The starting design was an antibody Fv set against an EndoU nuclease domain-containing protein from the bacterium Aurantimicrobium. The target sequence may be just one domain of that protein.

Target: MWEGEVDPTKGGHRFGLGREGKTEFPQDWDLAMVEQAIHAVLEHPQSIRVRGSELSCLRVVREVMVKVILRSNAQGLFIHSVYPVCGEGVVTNFYGKAVSVPLDLSKLEF

Starting design: VH: DVQLQESGPSLVKPSQTLSLTCSVTGDSVTSRAWSWIRKFPGNRLEYMGYVRTDGSAVYNPSLKSRISITRDTSKNQYYLDLNSVTTEDTATYYCANFNLTYWGQGTLVTVSA VL: DIVLTQSPATLSVTPGNSVSLSCRASQSVVSNLHWYQQKSHESPRLLIKYASYLESGIPSRFRGRGRGTRFRLSINSVETEDFGMYFCQQDFDFPYTFGGGTKLEIK

Folding the sequences together gives this model.
Amino acid sequence: MWEGEVDPTKGGHRFGLGREGKTEFPQDWDLAMVEQAIHAVLEHPQSIRVRGSELSCLRVVREVMVKVILRSNAQGLFIHSVYPVCGEGVVTNFYGKAVSVPLDLSKLEF
Amino acid sequence: DVQLQESGPSLVKPSQTLSLTCSVTGDSVTSRAWSWIRKFPGNRLEYMGYVRTDGSAVYNPSLKSRISITRDTSKNQYYLDLNSVTTEDTATYYCANFNLTYWGQGTLVTVSA
Amino acid sequence: DIVLTQSPATLSVTPGNSVSLSCRASQSVVSNLHWYQQKSHESPRLLIKYASYLESGIPSRFRGRGRGTRFRLSINSVETEDFGMYFCQQDFDFPYTFGGGTKLEIK
Repeated sequence: MWEGEVDPTKGGHRFGLGREGKTEFPQDWDLAMVEQAIHAVLEHPQSIRVRGSELSCLRVVREVMVKVILRSNAQGLFIHSVYPVCGEGVVTNFYGKAVSVPLDLSKLEF
Repeated sequence: DVQLQESGPSLVKPSQTLSLTCSVTGDSVTSRAWSWIRKFPGNRLEYMGYVRTDGSAVYNPSLKSRISITRDTSKNQYYLDLNSVTTEDTATYYCANFNLTYWGQGTLVTVSA
Repeated sequence: DIVLTQSPATLSVTPGNSVSLSCRASQSVVSNLHWYQQKSHESPRLLIKYASYLESGIPSRFRGRGRGTRFRLSINSVETEDFGMYFCQQDFDFPYTFGGGTKLEIK
């Protein structure tokens, strides 16, 4: 997980944090990689869903399916959260143990 | 500190299988994805494929069904097998991590009758 | 496949002068474009990641810029150790691909 941008409640996806129930980006993804993945998802999404004021975008970047959630407020669109859905080196935390979440392309469909 | 070292024959005859080994130290072969790249005479580089942490592999379509990338977790090694080689497969072969930040020294393989 | 076209193929320069190398992608790779140096008898060495981020240990005379389909690598005040091959590489879509290279040689 990279450092949260503008929503600290959505941080915690950085590898090694151990936050229960959250996926973590691969260990070798630094903040630059996460930042560039966000740009790739937003500029070339493979799937988009709009629900009210929420825009969800998905794209596979370097074997990791990355989700970016945008919301709108009076100032415009902002990134609400960014996290890996699944992929190479992606783990989720279950009762204190990291569990692999392999790439599953069927999850590109909302 | 991660280190990679290629090993295997330097000369292979046409129609045979080119088989190379990459020995990994400083990391587990199961902890990340690992790649094979080759450089042809004339300085053209080709990304051949990689093996994932779960042992499955992804191959460049240009190599069709000729390529196999496998691993042996007990030896901390991963392998390249390239079937039915021709002189056009003459190249320096490199192993590297998936993100291409760590590279082996490279091994020249010549395919010649 | 995403084709990366590097130009010029060869660039002759006197040490102390500055140079700029081009890489053009056949379709947008956003910023998933990286630069490698390879000297004779050595493995490729990462210089610039994500178009513009200098890799740790690389001299600050190297600078990358670009986005989308057009990228440049600049070397301010070329030093004798800089001569060799330069490759761009994209990892936006598989198969990942390399440019054909630019040879930087002494004039």

Binder residues carry the prefix H: for the heavy chain or L: for the light chain, and are numbered sequentially along each chain. Target residues have no prefix. Every structure and every effect on binding described here was computed by a prediction model, and none was measured.

The light chain lay along a target helix running from A32 to E43, with salt bridges from L:K49 to D30, L:R67 to E43 and L:D93 to R59. The heavy chain faced nearby loops, where CDR-H2 met E63 and E88. The chains came together around R62, which was contacted by H:F98, H:N99, L:Y50 and L:D91. This design was the first baseline, the running best against which each mutant was compared.

## H:F98V

The ring of H:F98, in CDR-H3, rested against R62 and E63, and this mutant replaced it with valine. It came out behind in the prediction. The model could not place the mutant reliably, so any reason is an inference, but a short, branched side chain probably cannot cover the surface that the ring did.

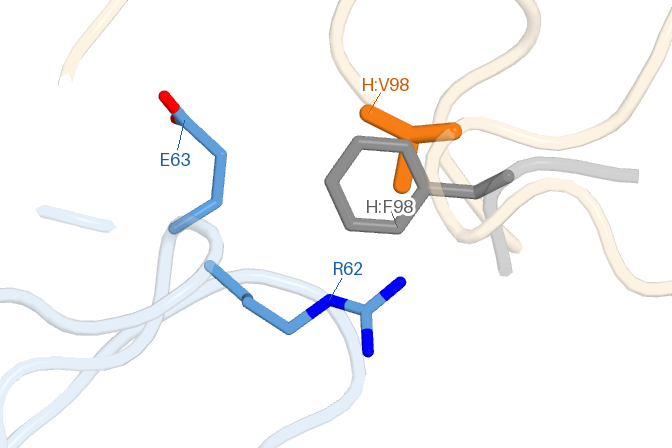
H:F98V beside R62 and E63, with the old side chain in gray, the new one in orange and the target's residues in blue. These views use one predicted model apiece and draw its polar contacts as dashes; a bond that most other predictions lack is treated as absent in the text.

## H:Y50R

H:Y50, in CDR-H2, leaned on E63 and hydrogen-bonded to it. With arginine there, predicted affinity was far lower, and no dependable pose emerged. Arginine beside a glutamate looks attractive on paper, but H:R52 already paired with E63. A second positive charge may have been poor compensation for a rigid ring with a well-placed hydroxyl.

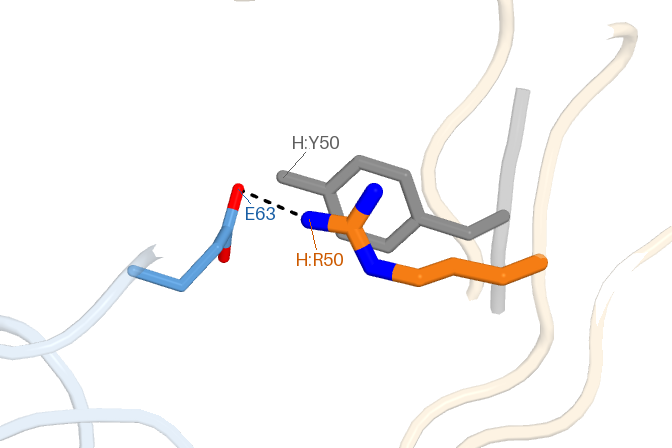
H:Y50R next to the target's E63.

## H:F98W

Here the phenylalanine lying against R62 and E63 became tryptophan. The mutation was predicted to be very harmful, and the binding arrangement became uncertain. Together with the valine result, this suggests a space with a fairly strict size limit, in which the double ring was too bulky.

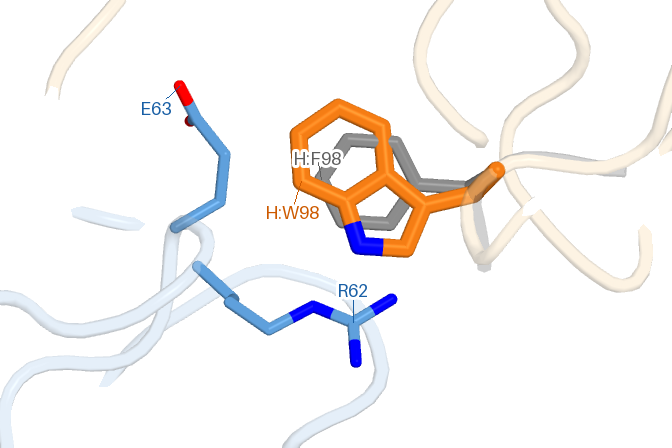
H:F98W with R62 and E63 of the target.

## H:T53R

H:T53, in CDR-H2, sat against E88 and hydrogen-bonded to it through both side chain and backbone. Changing it to arginine put the mutant ahead in the prediction, and it became the baseline.

H:R53 kept the backbone hydrogen bond and extended its contact to G89. No salt bridge appeared at this stage, so the gain may have come from covering more of the loop and bringing positive charge near an acidic patch.

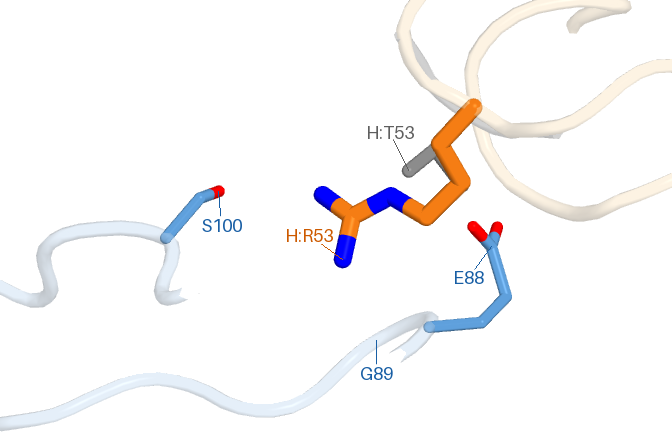
H:T53R near the target's E88, G89 and S100.

## L:D91N

L:D91, in CDR-L3, lay against R62 and formed a salt bridge with it. Asparagine keeps nearly the same shape but removes the charge. This mutant fell far behind in the prediction and could not be docked with any certainty. Because the shape changed so little, the likely cause was the loss of a negative partner for R62.

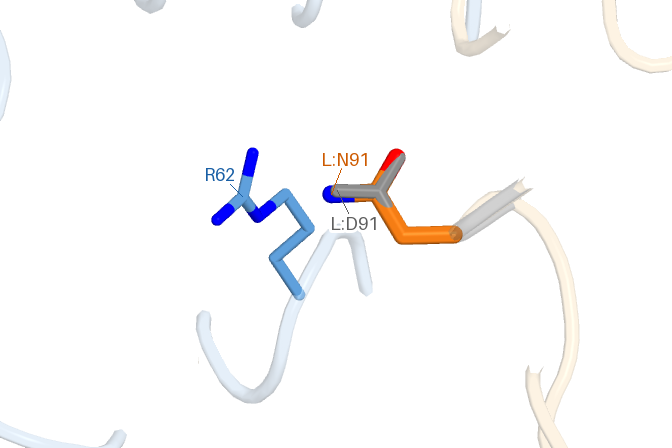
L:D91N beside R62, with the mutant laid onto the earlier design's pose.

## H:R52N

H:R52, in CDR-H2, made a salt bridge with E63 and also touched E88. Replacing it with asparagine was predicted to be very harmful, leaving no trustworthy pose. A short, neutral side chain presumably offered neither the reach nor the charge that suited these glutamates.

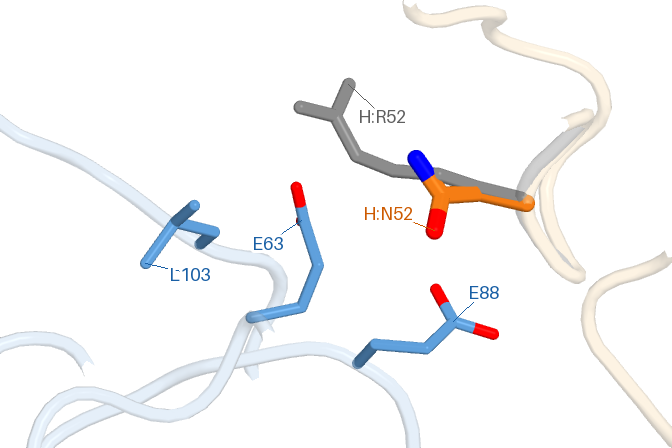
H:R52N with E63, E88 and L103 of the target, the mutant laid onto the earlier design's pose.

## L:S31G

L:S31, in CDR-L1, hydrogen-bonded to Q36 on the helix, and glycine removed its side chain altogether. Predicted affinity was higher, and the mutation joined H:T53R in the baseline.

L:G31 only grazed Q36, and L:Y50 lost its hydrogen bond to R62, so the contacts do not explain the gain. Glycine may have let the loop settle more comfortably against the helix.

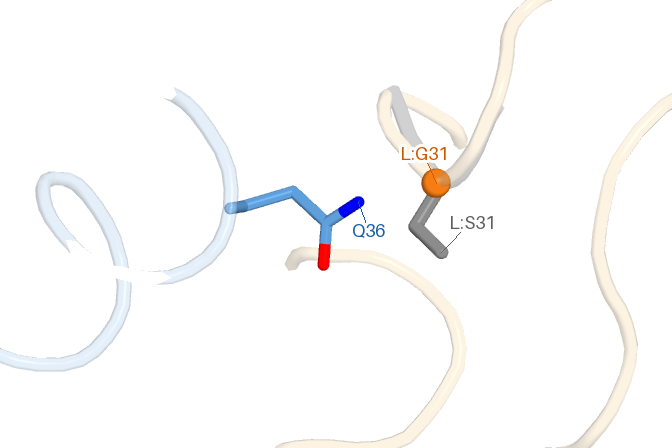
L:S31G next to the target's Q36.

## L:D93E

The CDR-L3 aspartate that paired with R59 was lengthened to glutamate. The mutation was predicted to be harmless but no real help, and the baseline stayed as it was.

L:E93 kept the salt bridge, while hydrogen bonds appeared from L:N32 to Q36 and from L:Y50 to R62. The flexible side chain of R59 could apparently meet an acid of either length.

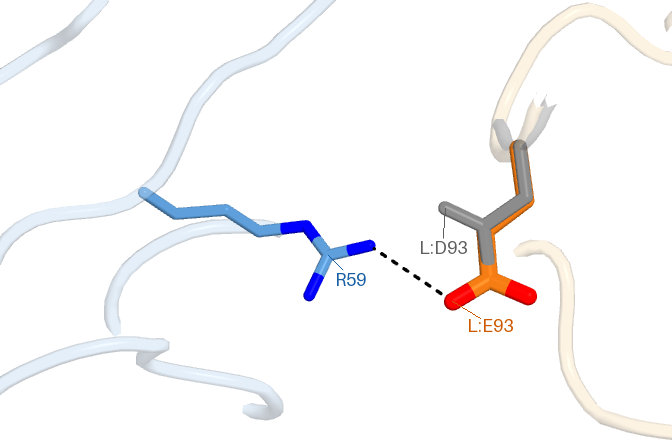
L:D93E facing the target's R59.

## L:Y53S

L:Y53, in CDR-L2, rested on A32 and hydrogen-bonded to E35. When it was trimmed to serine, the mutant came out about level in the prediction and was not kept.

L:S53 only brushed A32 and no longer reached E35, while L:Y50 regained its hydrogen bond to R62. Either the tyrosine contributed little in this design, or the adjustment nearby offset its loss.

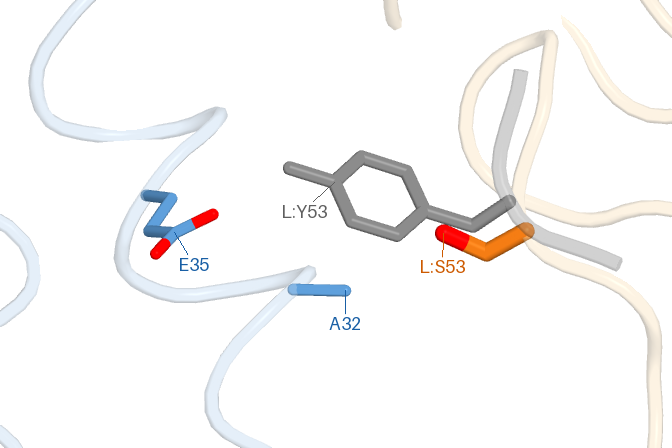
L:Y53S beside A32 and E35 of the target.

## L:N32F

L:N32, in CDR-L1, made only glancing contact with Q36, V61 and R62. Phenylalanine in its place put the mutant far ahead in the prediction, and this became the baseline.

The ring nestled against Q36, A37, V61 and R62, spanning the helix and the neighboring strand and loop. It probably filled a partly hydrophobic hollow that asparagine had left open.

The rest of the interface shifted too. H:R53 gained a salt bridge with D28, the backbone of L:G31 bonded to Q36, and H:N99 moved its hydrogen bond from the side chain of D28 to the backbone. H:A33 lost contact with E88, as did H:F98 with E63.

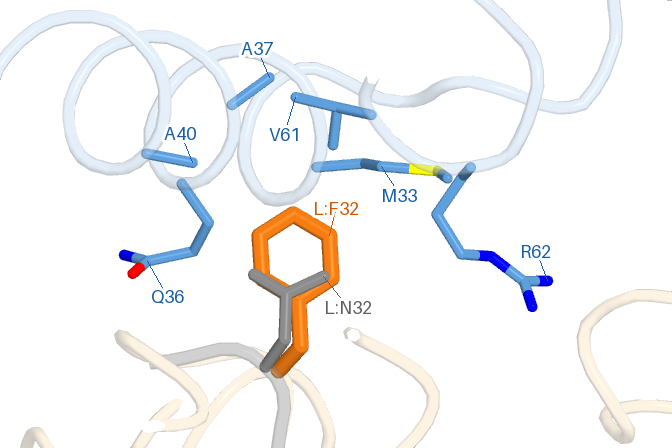
L:N32F among the target's M33, Q36, A37, A40, V61 and R62.

## L:F32S

The new ring, seated against Q36, A37, V61 and R62, was next swapped for serine. Predicted affinity was lower, and phenylalanine stayed.

L:S32 made no consistent contact with the target. Several heavy-chain shifts also reversed, including the salt bridge from H:R53 to D28. With both asparagine and serine trailing phenylalanine, the site seems to reward hydrophobic bulk, which may also influence how the whole Fv sits.

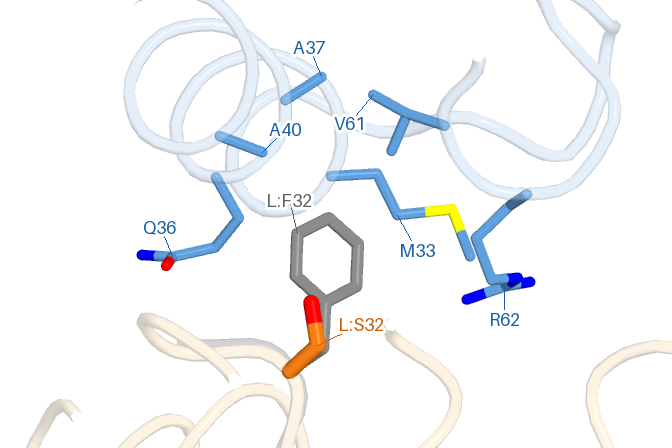
L:F32S with M33, Q36, A37, A40, V61 and R62 of the target.

## H:R52N with L:F32 in place

H:R52 still paired with E63 and touched E88 when asparagine was tried again on the updated baseline. The mutant came out behind in the prediction, though less severely than before.

H:N52 stayed against E88 but lost the salt bridge. Hydrogen bonds from the H:F98 backbone to R62 and from H:N99 to the D28 backbone also disappeared, while L:F92 gained contact with R59. The mutations adopted in between may have cushioned the loss, but both results point to a need for positive charge near E63.

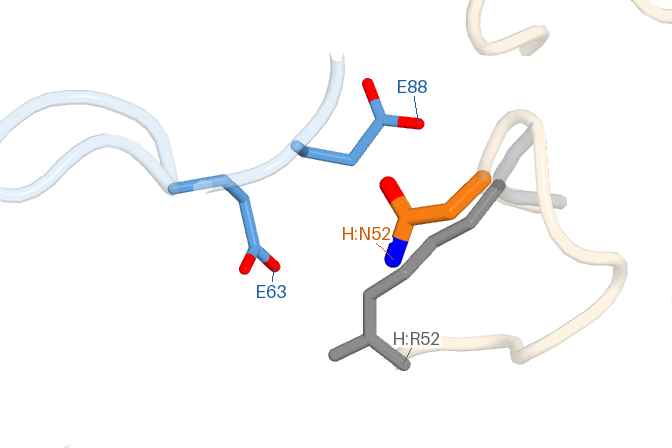
H:R52N beside the target's E63 and E88.

## L:Y53F

This mutation removed only the hydroxyl from the tyrosine that lay on A32 and bonded to E35. It was predicted to be harmful.

L:F53 still touched A32 but could not bond to E35, and there were small rearrangements around H:F98, H:N99 and L:F92. The missing bond is an incomplete explanation, since serine had also lost it at no apparent cost. A purely hydrophobic ring may be unwelcome beside E35, or the position may have mattered more on this later baseline.

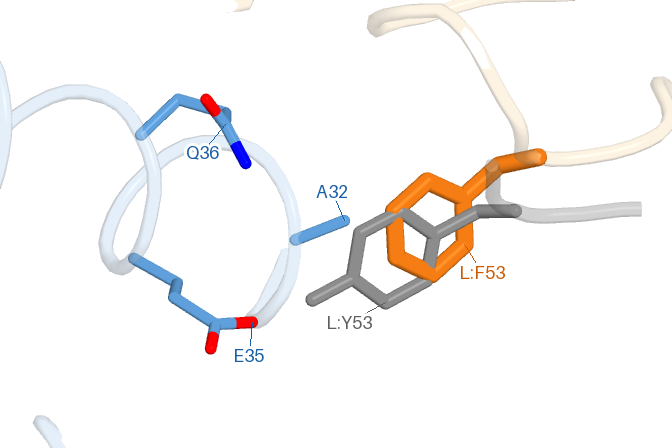
L:Y53F near A32, E35 and Q36 of the target.

## H:F98Y

H:F98 now lay against R62 and bonded to it through the backbone. Adding a hydroxyl to make tyrosine left predicted affinity essentially unchanged, and the baseline stood.

H:Y98 stayed against R62, although the backbone bond was lost, as was the salt bridge from L:D93 to R59. Set beside valine and tryptophan, which were tried on the starting design, this suggests that a single six-membered ring is the best fit.

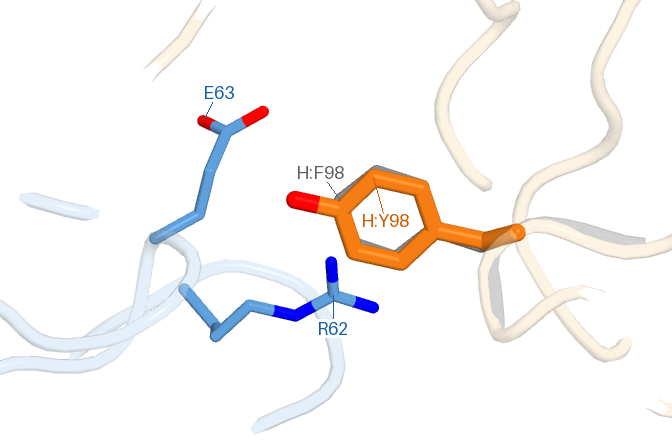
H:F98Y with the target's R62 and E63.

## L:S28P

L:S28, in CDR-L1, was only just in touch with H44, past the end of the helix. Proline there was predicted to be harmless, with no clear benefit, and was not adopted.

L:P28 made fuller contact with H44, and L:F92 came up against R59. Extra contact at the rim of the interface seemed to count for little.

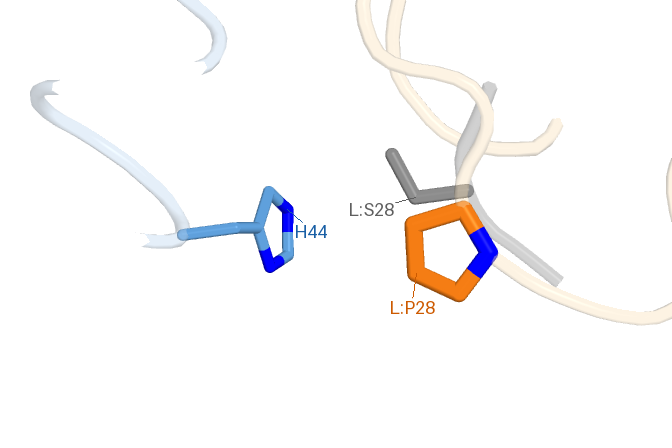
L:S28P next to the target's H44.

## L:Y96H

L:Y96, in CDR-L3, lay against R62 and hydrogen-bonded to it. The histidine mutant was roughly even with the baseline in the prediction and was not carried forward.

H:F98 lost its backbone bond to R62, and L:D93 its salt bridge with R59. L:H96 kept the contact with R62 but not the hydrogen bond, which suggests that a ring alongside the arginine was enough here.

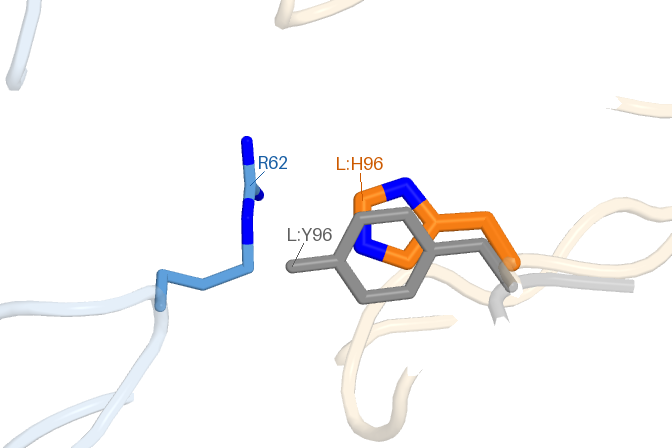
L:Y96H beside the target's R62.

## The design and its target

The best design was H:T53R/L:S31G/L:N32F. It came out far ahead of the start in the prediction, and its interface was modelled with confidence.

Final design: VH: DVQLQESGPSLVKPSQTLSLTCSVTGDSVTSRAWSWIRKFPGNRLEYMGYVRRDGSAVYNPSLKSRISITRDTSKNQYYLDLNSVTTEDTATYYCANFNLTYWGQGTLVTVSA VL: DIVLTQSPATLSVTPGNSVSLSCRASQSVVGFLHWYQQKSHESPRLLIKYASYLESGIPSRFRGRGRGTRFRLSINSVETEDFGMYFCQQDFDFPYTFGGGTKLEIK

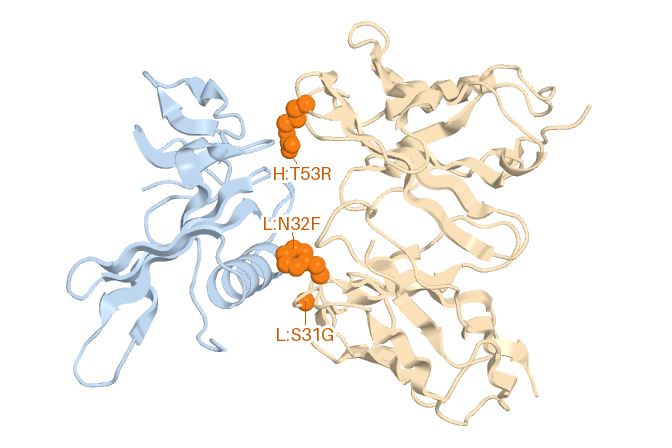
The whole final complex, with the target in pale blue, the binder in pale orange and the side chains that differ from the start as orange spheres.

The predictions favor a binder built around R62. That means a negative charge at L:91, a phenylalanine or tyrosine ring at H:98, and a large hydrophobic side chain at L:32, where phenylalanine spanned Q36, A37, V61 and R62. Next to it, glycine was preferred to serine at L:31.

On the acidic loops, they favor tyrosine at H:50 and arginine at H:52 for E63. Arginine also suited H:53, where it ended up forming salt bridges with both D28 and E88. There was more freedom elsewhere, with glutamate tolerated at L:93, proline at L:28 and histidine at L:96. L:53 accepted serine on an earlier baseline, but tyrosine remains the cautious choice.

The changes to avoid, according to the predictions, are neutralizing L:D91 or H:R52, trading H:Y50 for arginine, putting valine or tryptophan at H:98, leaving a small polar residue at L:32, and placing phenylalanine at L:53 beside E35.